The starting design is a helical, 91-residue minibinder set against a YCII-related domain-containing protein from Actinomycetes. All structures and binding outcomes described here are computed, not measured.

Target sequence: MANPTHVLVHRYTPGTGPQEGTTELDAEMRVWAELDAQLRKAGQLVEGWALSDATATFGNTGTAASSQVVFALHAVAVDSDEAAQQLAARMPHLDYGSTTVHPVMS

Starting design: RRRRRRRRRRDDERERRMSLLDFLEEYYESNEYEDEEARVIISALRWFAASSPGSSSSEALRELYEYLRERGFSSSLLFLIELAIWAARRR

Predicted complex (target, then binder):
Amino acid sequence: MANPTHVLVHRYTPGTGPQEGTTELDAEMRVWAELDAQLRKAGQLVEGWALSDATATFGNTGTAASSQVVFALHAVAVDSDEAAQQLAARMPHLDYGSTTVHPVMS
Amino acid sequence: RRRRRRRRRRDDERERRMSLLDFLEEYYESNEYEDEEARVIISALRWFAASSPGSSSSEALRELYEYLRERGFSSSLLFLIELAIWAARRR
Repeated sequence: MANPTHVLVHRYTPGTGPQEGTTELDAEMRVWAELDAQLRKAGQLVEGWALSDATATFGNTGTAASSQVVFALHAVAVDSDEAAQQLAARMPHLDYGSTTVHPVMS
Repeated sequence: RRRRRRRRRRDDERERRMSLLDFLEEYYESNEYEDEEARVIISALRWFAASSPGSSSSEALRELYEYLRERGFSSSLLFLIELAIWAARRR
């Protein structure tokens, strides 16, 4: 098992995104599946987690809370920041969500 | 004949209701996983789909996921199932 080089944090806006039973969700799931298969074949998928909604928040949230919430993480092993960015740009939820790319600190 | 009884209009099947369980079964089969773990996952998918004909996709997927997690399958192997659960429950 390779050590991860980057963590991709996936967020979405609650109330948005394709719904179950629609062709839009079918298309989105095909993209997730294609990415999953490609990462596995390349040995690049170190870990993946989908997360439930946060049940608690601690600390000072400042002046505004983001409307986007984390729903999943990818820990990947890729060769460069550019490769991680290219992977993030392919995520299918970017129309209603976001992905941030975090190099693992060495 | 028996084969003609199942003749369905393919146009109806462009319907938008492919279940997430059907999708996941197709995924694990289509990628020709040669891993024993993937074969167990496919068998479980079929079993849960057959055992819960009235269940929502979300309920069946969660039961499947818990079953597989108890057997020690890695998060990375189950990630697409986790995403399907999220997609079924978001909102």

From the binder's second helix, Phe23 and Tyr27 lie along the target helix spanning Met29 to Ala37. The fifth helix lays Phe79, Leu80, Leu83 and Trp86 across that helix and the neighboring strands, and binder Arg90 forms a salt bridge with target Glu28. All mutations are in the binder, and each design is built on and compared with the baseline, the best design so far.

## Positions 23 and 80

Phe23 to Tyr and Leu80 to Ile alter residues that share target Ala33, the first also touching Met29 and Arg30, the second Trp32. Predicted affinity is lower. Ile80 keeps its partners and adds target Met29, while Tyr23 trades Met29 and Ala33 for Asp26. Either the added hydroxyl or isoleucine's branching could be responsible.

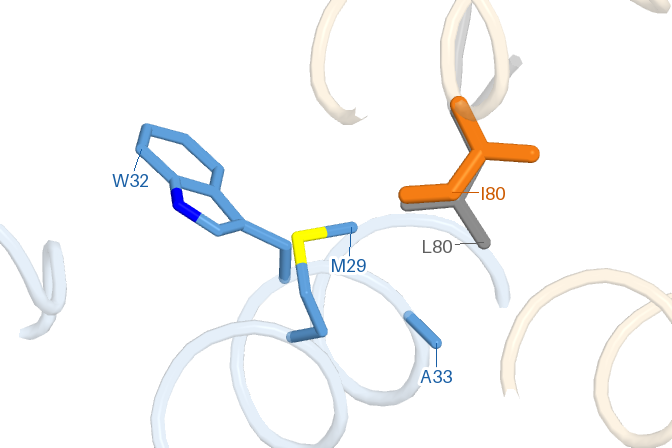
Leu80 to Ile, with the old side chain gray, the new one orange, and target Met29, Trp32 and Ala33 blue. The close-ups each come from a single predicted structure, whose polar contacts are dashed; the text counts only contacts that most of the models share.

## Positions 86 and 90

Trp86 to Val removes a ring resting on target Tyr12 and Phe71, and Arg90 to Phe replaces the polar partner of target Glu28, Pro18 and Tyr96. The modelled interaction gets weaker. Val86 reaches only Phe71, and Phe90 finds aromatic neighbors but forms no salt bridge or hydrogen bonds. Both losses may matter.

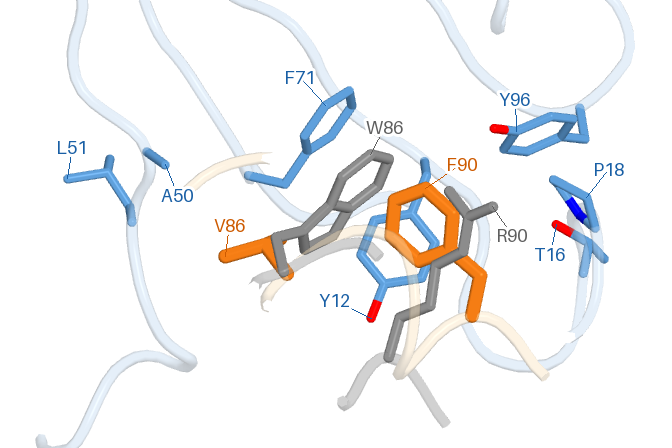
Trp86 to Val and Arg90 to Phe near target Tyr12, Phe71 and Tyr96.

## Positions 76 and 84

Ser76 to Glu changes a loop residue touching target Arg40 and Leu45, and Ala84 to Ser one that grazes Met29. The prediction is about the same. Those contacts persist, and Glu76 approaches the like charge of target Glu47 without evident net cost.

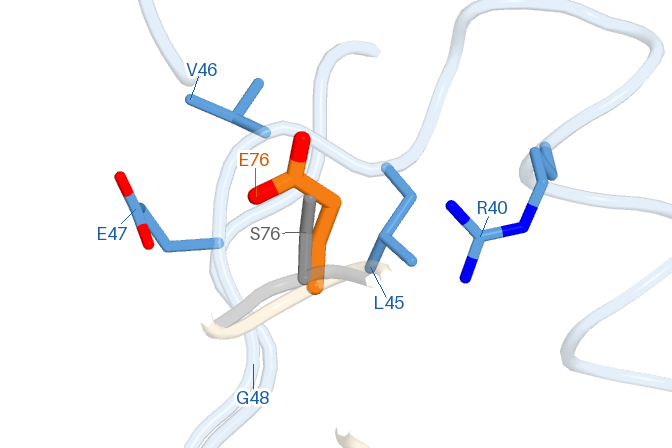
Ser76 to Glu beside target Arg40, Leu45 and Glu47.

## Positions 31 and 91

Asn31 to Gln and Arg91 to Trp replace residues that only brush the target, at Ala37 and Lys41 and at Tyr12 and Gly15 respectively. Predicted affinity hardly moves. Trp91 lies along the target's Gly15 to Gln19 loop and hydrogen bonds to it, so added contacts need not bring a gain.

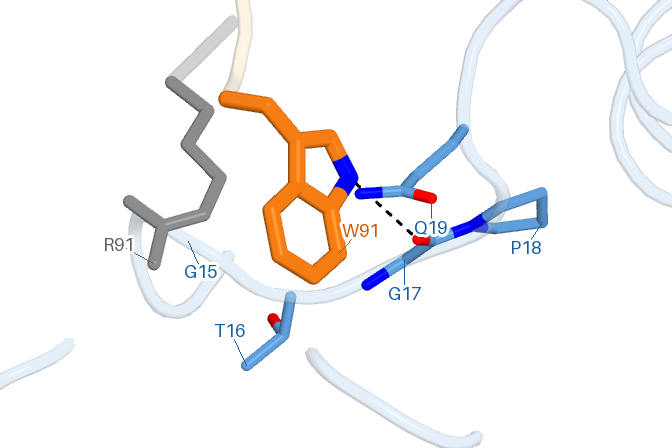
Arg91 to Trp with target Gly15 through Gln19.

## Positions 16 and 17

Arg16 to Phe and Arg17 to Leu affect the first helix, where Arg16 skims target Gly21 and Arg17 has no lasting partner. The calculation strongly disfavors the design and cannot place it reliably. The sparse original contacts do not explain why.

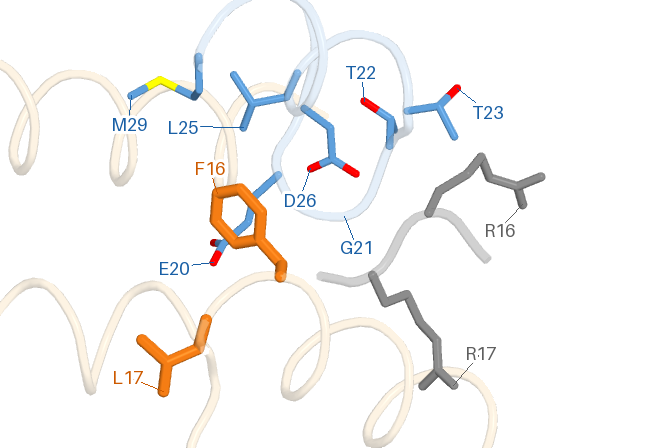
Arg16 to Phe and Arg17 to Leu, overlaid on the baseline pose near target Gly21 and Asp26.

## Positions 18 and 80

Met18 to Lys changes a contact with target Asp26, and Leu80 to Trp enlarges the side chain against Trp32 and Ala33. The design is predicted to bind far more weakly. No dependable arrangement emerges, perhaps because tryptophan is too bulky here, though the lysine may contribute.

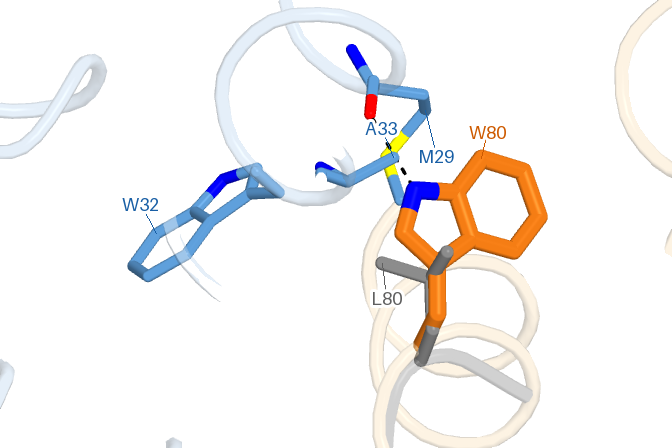
Leu80 to Trp with target Met29, Trp32 and Ala33.

## Positions 76 and 88

Ser76 to Thr adds a methyl group near target Arg40 and Leu45, and Ala88 to Leu extends a residue just reaching Glu20. The design comes out ahead in the prediction and becomes the baseline. Thr76 hydrogen bonds to target Glu47 and the Gly48 backbone, binder Ser75 also bonds to Gly48, and Leu88 rests on Glu20. Firmer anchoring to the strand, the added packing, or both may help.

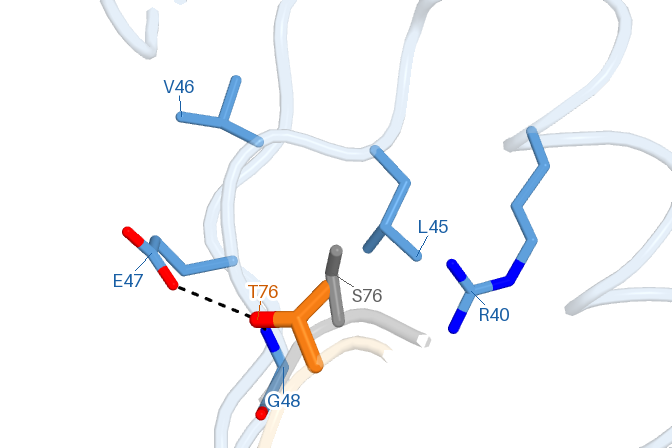
Ser76 to Thr beside target Arg40, Glu47 and Gly48.

## Positions 17 and 79

Arg17 to Ser shortens a residue grazing target Asp26, and Phe79 to Met replaces a ring covering target Gly48, Trp49, Ala50, Ala72 and His74. The modelled interaction is essentially unchanged, so the baseline stays. Met79 retains Gly48, Trp49 and His74, suggesting that a flexible hydrophobic chain can serve here.

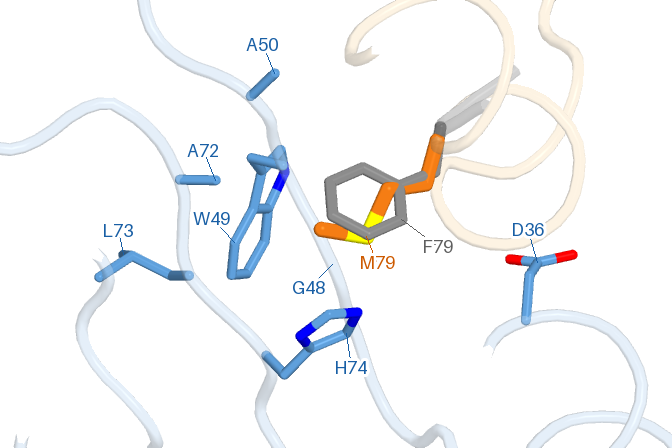
Phe79 to Met among target Gly48, Trp49, Ala72 and His74.

## Positions 18 and 86

Met18 to Trp alters a residue now clear of the target, and Trp86 to Tyr shrinks the ring against target Tyr12, Phe71 and Tyr96. Predicted affinity is much lower. Trp18 finds no partner, and Tyr86 merely brushes target Leu51 and Phe71. Lost aromatic packing is the likelier cause.

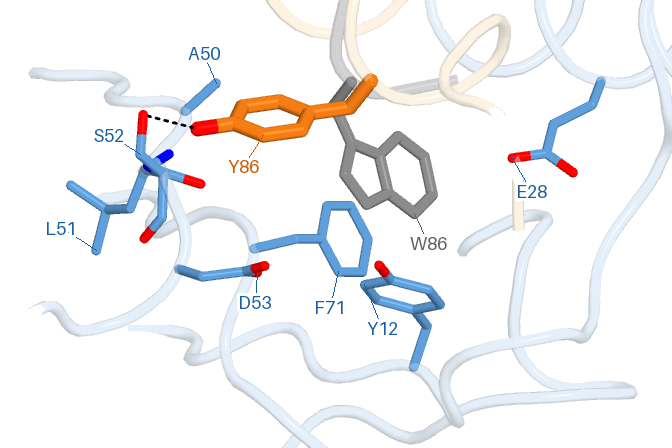
Trp86 to Tyr near target Tyr12, Leu51 and Phe71.

## Positions 32 and 82

Glu32 to Phe replaces a loop residue without a stable contact, and Glu82 to Ala one that hydrogen bonds to the backbone of target Ala50. The calculation favors the pair, and both are carried forward. Phe32 lies against target Arg40, while Ala82 scarcely meets Ala50. The ring's contact with arginine may help, as may shedding negative charge near an acidic target.

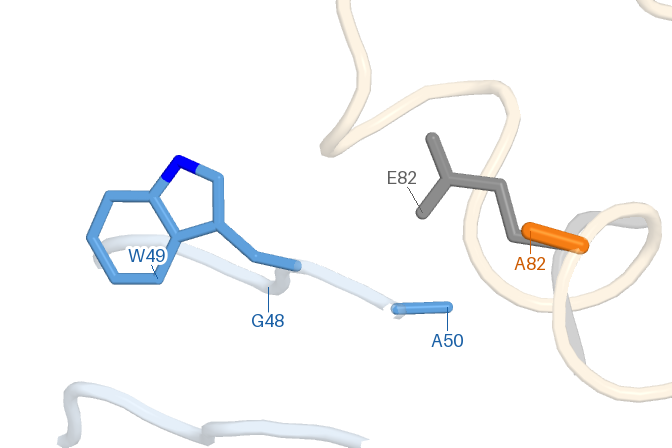
Glu82 to Ala with target Gly48, Trp49 and Ala50.

## Positions 31 and 76

Asn31 to Arg lengthens a residue skimming target Ala37, and Thr76 to Val removes the hydroxyl from one bonded to Glu47 and Gly48. The design comes out behind in the prediction. Arg31 settles against Ala37, but binder positions 75 and 76 both lose their hydrogen bonds to Gly48. Since valine resembles threonine in shape, the hydroxyl probably matters.

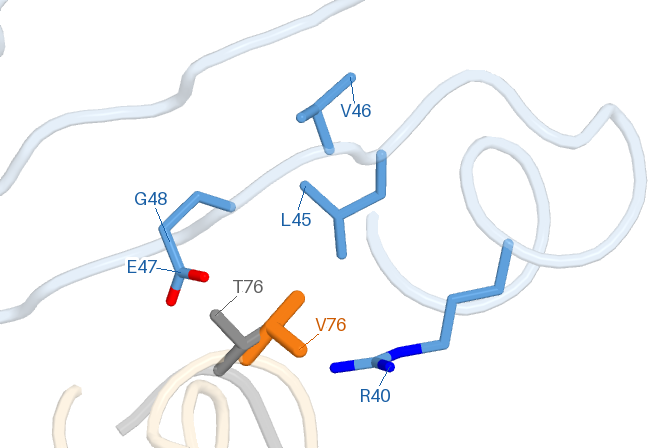
Thr76 to Val beside target Leu45, Glu47 and Gly48.

## Positions 20 and 75

Leu20 to Ile reshapes a contact with target Met29, and Ser75 to Pro replaces a residue bonded to the Gly48 backbone. The design is predicted to bind more tightly and becomes the baseline. Ile20 keeps Met29, while Pro75 rests on target Trp49. Ring packing and a stiffer loop may outweigh the lost bond, although isoleucine could share the credit.

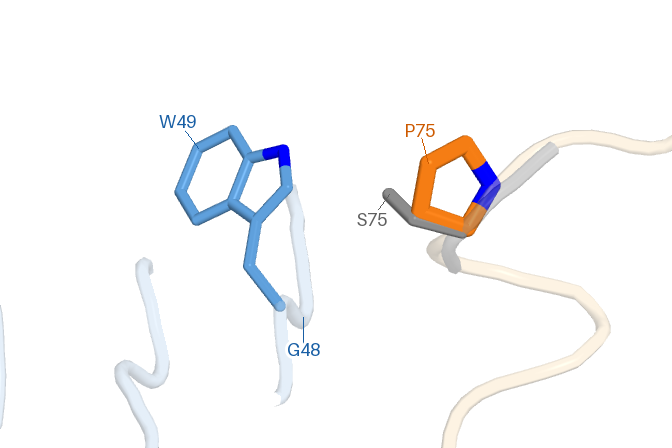
Ser75 to Pro beside target Gly48 and Trp49.

## Positions 23 and 80 revisited

Phe23 to Ile changes the cover over target Met29, Arg30 and Ala33, and Leu80 to Pro that over Trp32 and Ala33. The modelled interaction gets far weaker. Ile23 meets only target Asp26 and Arg30, and Pro80 only Asp36. Besides the lost packing, proline may distort the fifth helix.

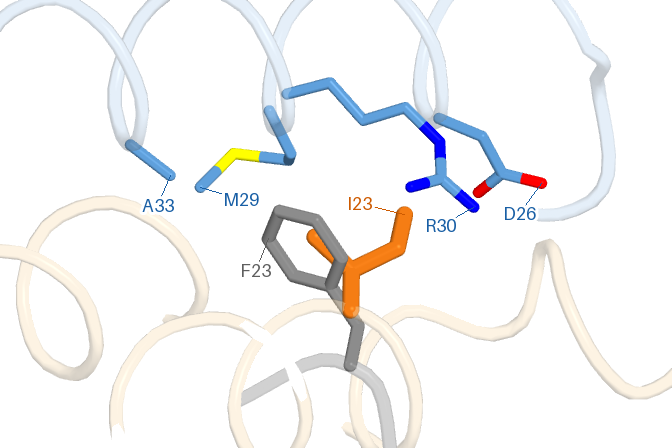
Phe23 to Ile with target Asp26, Met29, Arg30 and Ala33.

## Positions 23 and 73

Phe23 to Ile recurs over the same patch, now with Phe73 to Leu, which lies off the interface. The design is predicted to bind more weakly. Ile23 touches target Asp26, Met29 and Arg30 but, like tyrosine earlier, misses Ala33, suggesting that phenylalanine spans this surface better.

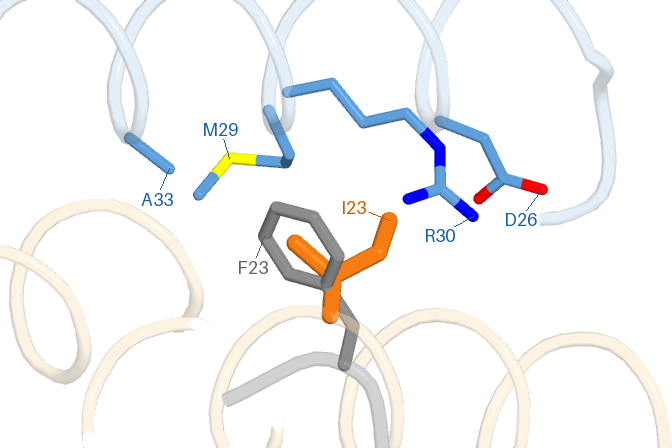
Phe23 to Ile facing target Asp26, Met29, Arg30 and Ala33.

## Positions 27 and 80

Tyr27 to Val removes a ring that lies on target Ala33, Asp36 and Ala37 and hydrogen bonds to Asp36. Leu80 to Pro again replaces the partner of target Trp32 and Ala33. The calculation disfavors the design. Both new residues make only glancing contact, probably leaving the target helix poorly covered.

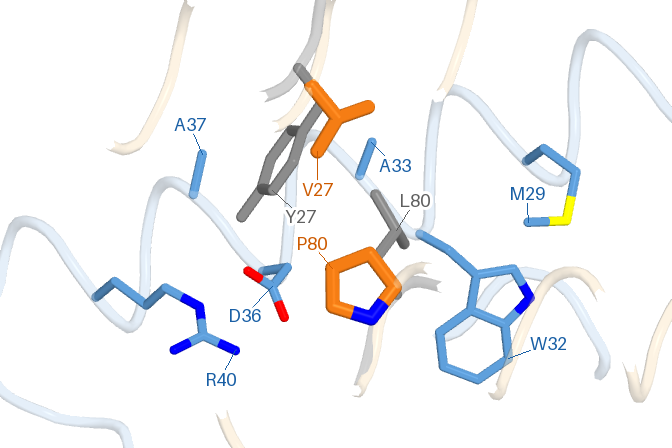
Tyr27 to Val and Leu80 to Pro along target Trp32, Ala33, Asp36 and Arg40.

## Positions 37 and 83

Glu37 to Asn lies away from the target, while Leu83 to Ile alters a contact with target Trp32 and Phe71. The prediction is roughly level with the baseline, which is retained. Ile83 keeps both partners and adds Met29, so either isomer seems to fit.

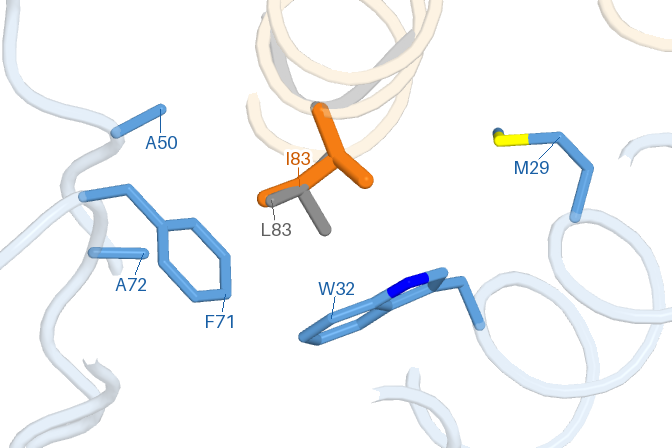
Leu83 to Ile among target Met29, Trp32 and Phe71.

## Positions 58 and 63

Ser58 to Leu and Glu63 to Ala change fourth-helix residues with no persistent target contact. Predicted affinity stays about the same, and neither is kept. The replacements also make no lasting contact, which plausibly explains the result.

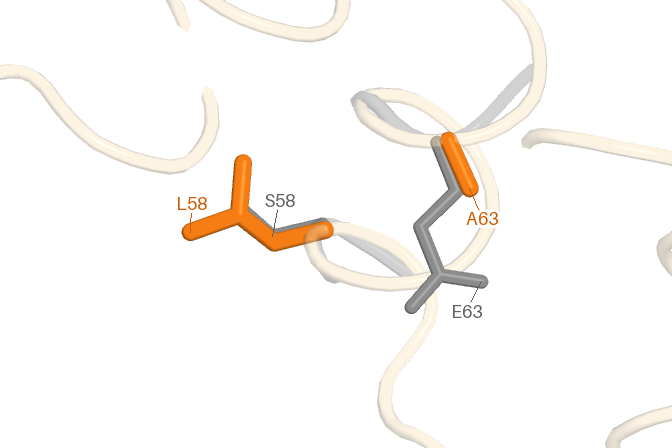
Ser58 to Leu and Glu63 to Ala, with no target residue close enough to show.

## What the predictions favor

The best design carries Leu20 to Ile, Glu32 to Phe, Ser75 to Pro, Ser76 to Thr, Glu82 to Ala and Ala88 to Leu. It is predicted to bind far more tightly than the start, with a confidently modelled interface.

Final design: RRRRRRRRRRDDERERRMSILDFLEEYYESNFYEDEEARVIISALRWFAASSPGSSSSEALRELYEYLRERGFSPTLLFLIALAIWALRRR

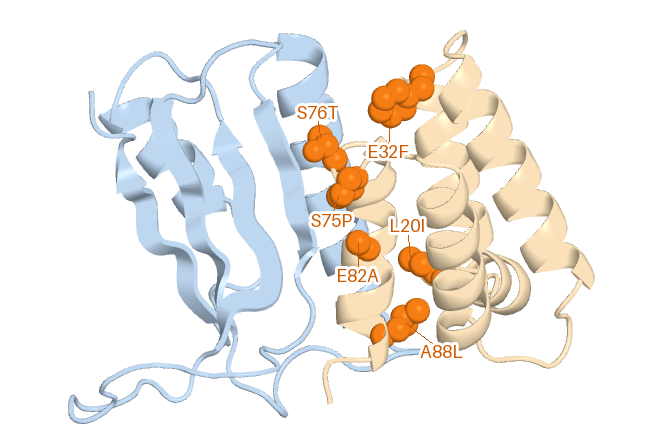
The final complex, with the target pale blue, the binder pale orange and the mutated side chains as orange spheres.

The predictions favor a broad hydrophobic core: binder Phe23, Tyr27 and Leu80 on the target helix, phenylalanine or methionine at 79, leucine or isoleucine at 83, and the large ring of Trp86 among the target's aromatics. Around it, they favor Pro75 against target Trp49, a hydroxyl-bearing Thr76 by Glu47 and Gly48, Phe32 against Arg40, and Arg90 paired with Glu28.

Because mutations come in pairs, these individual preferences remain inferences. The calculations argue against smaller side chains at binder positions 23, 27 and 86, tyrosine at 23, proline or tryptophan at 80, nonpolar replacements at 76 and 90, and making 16 and 17 hydrophobic together.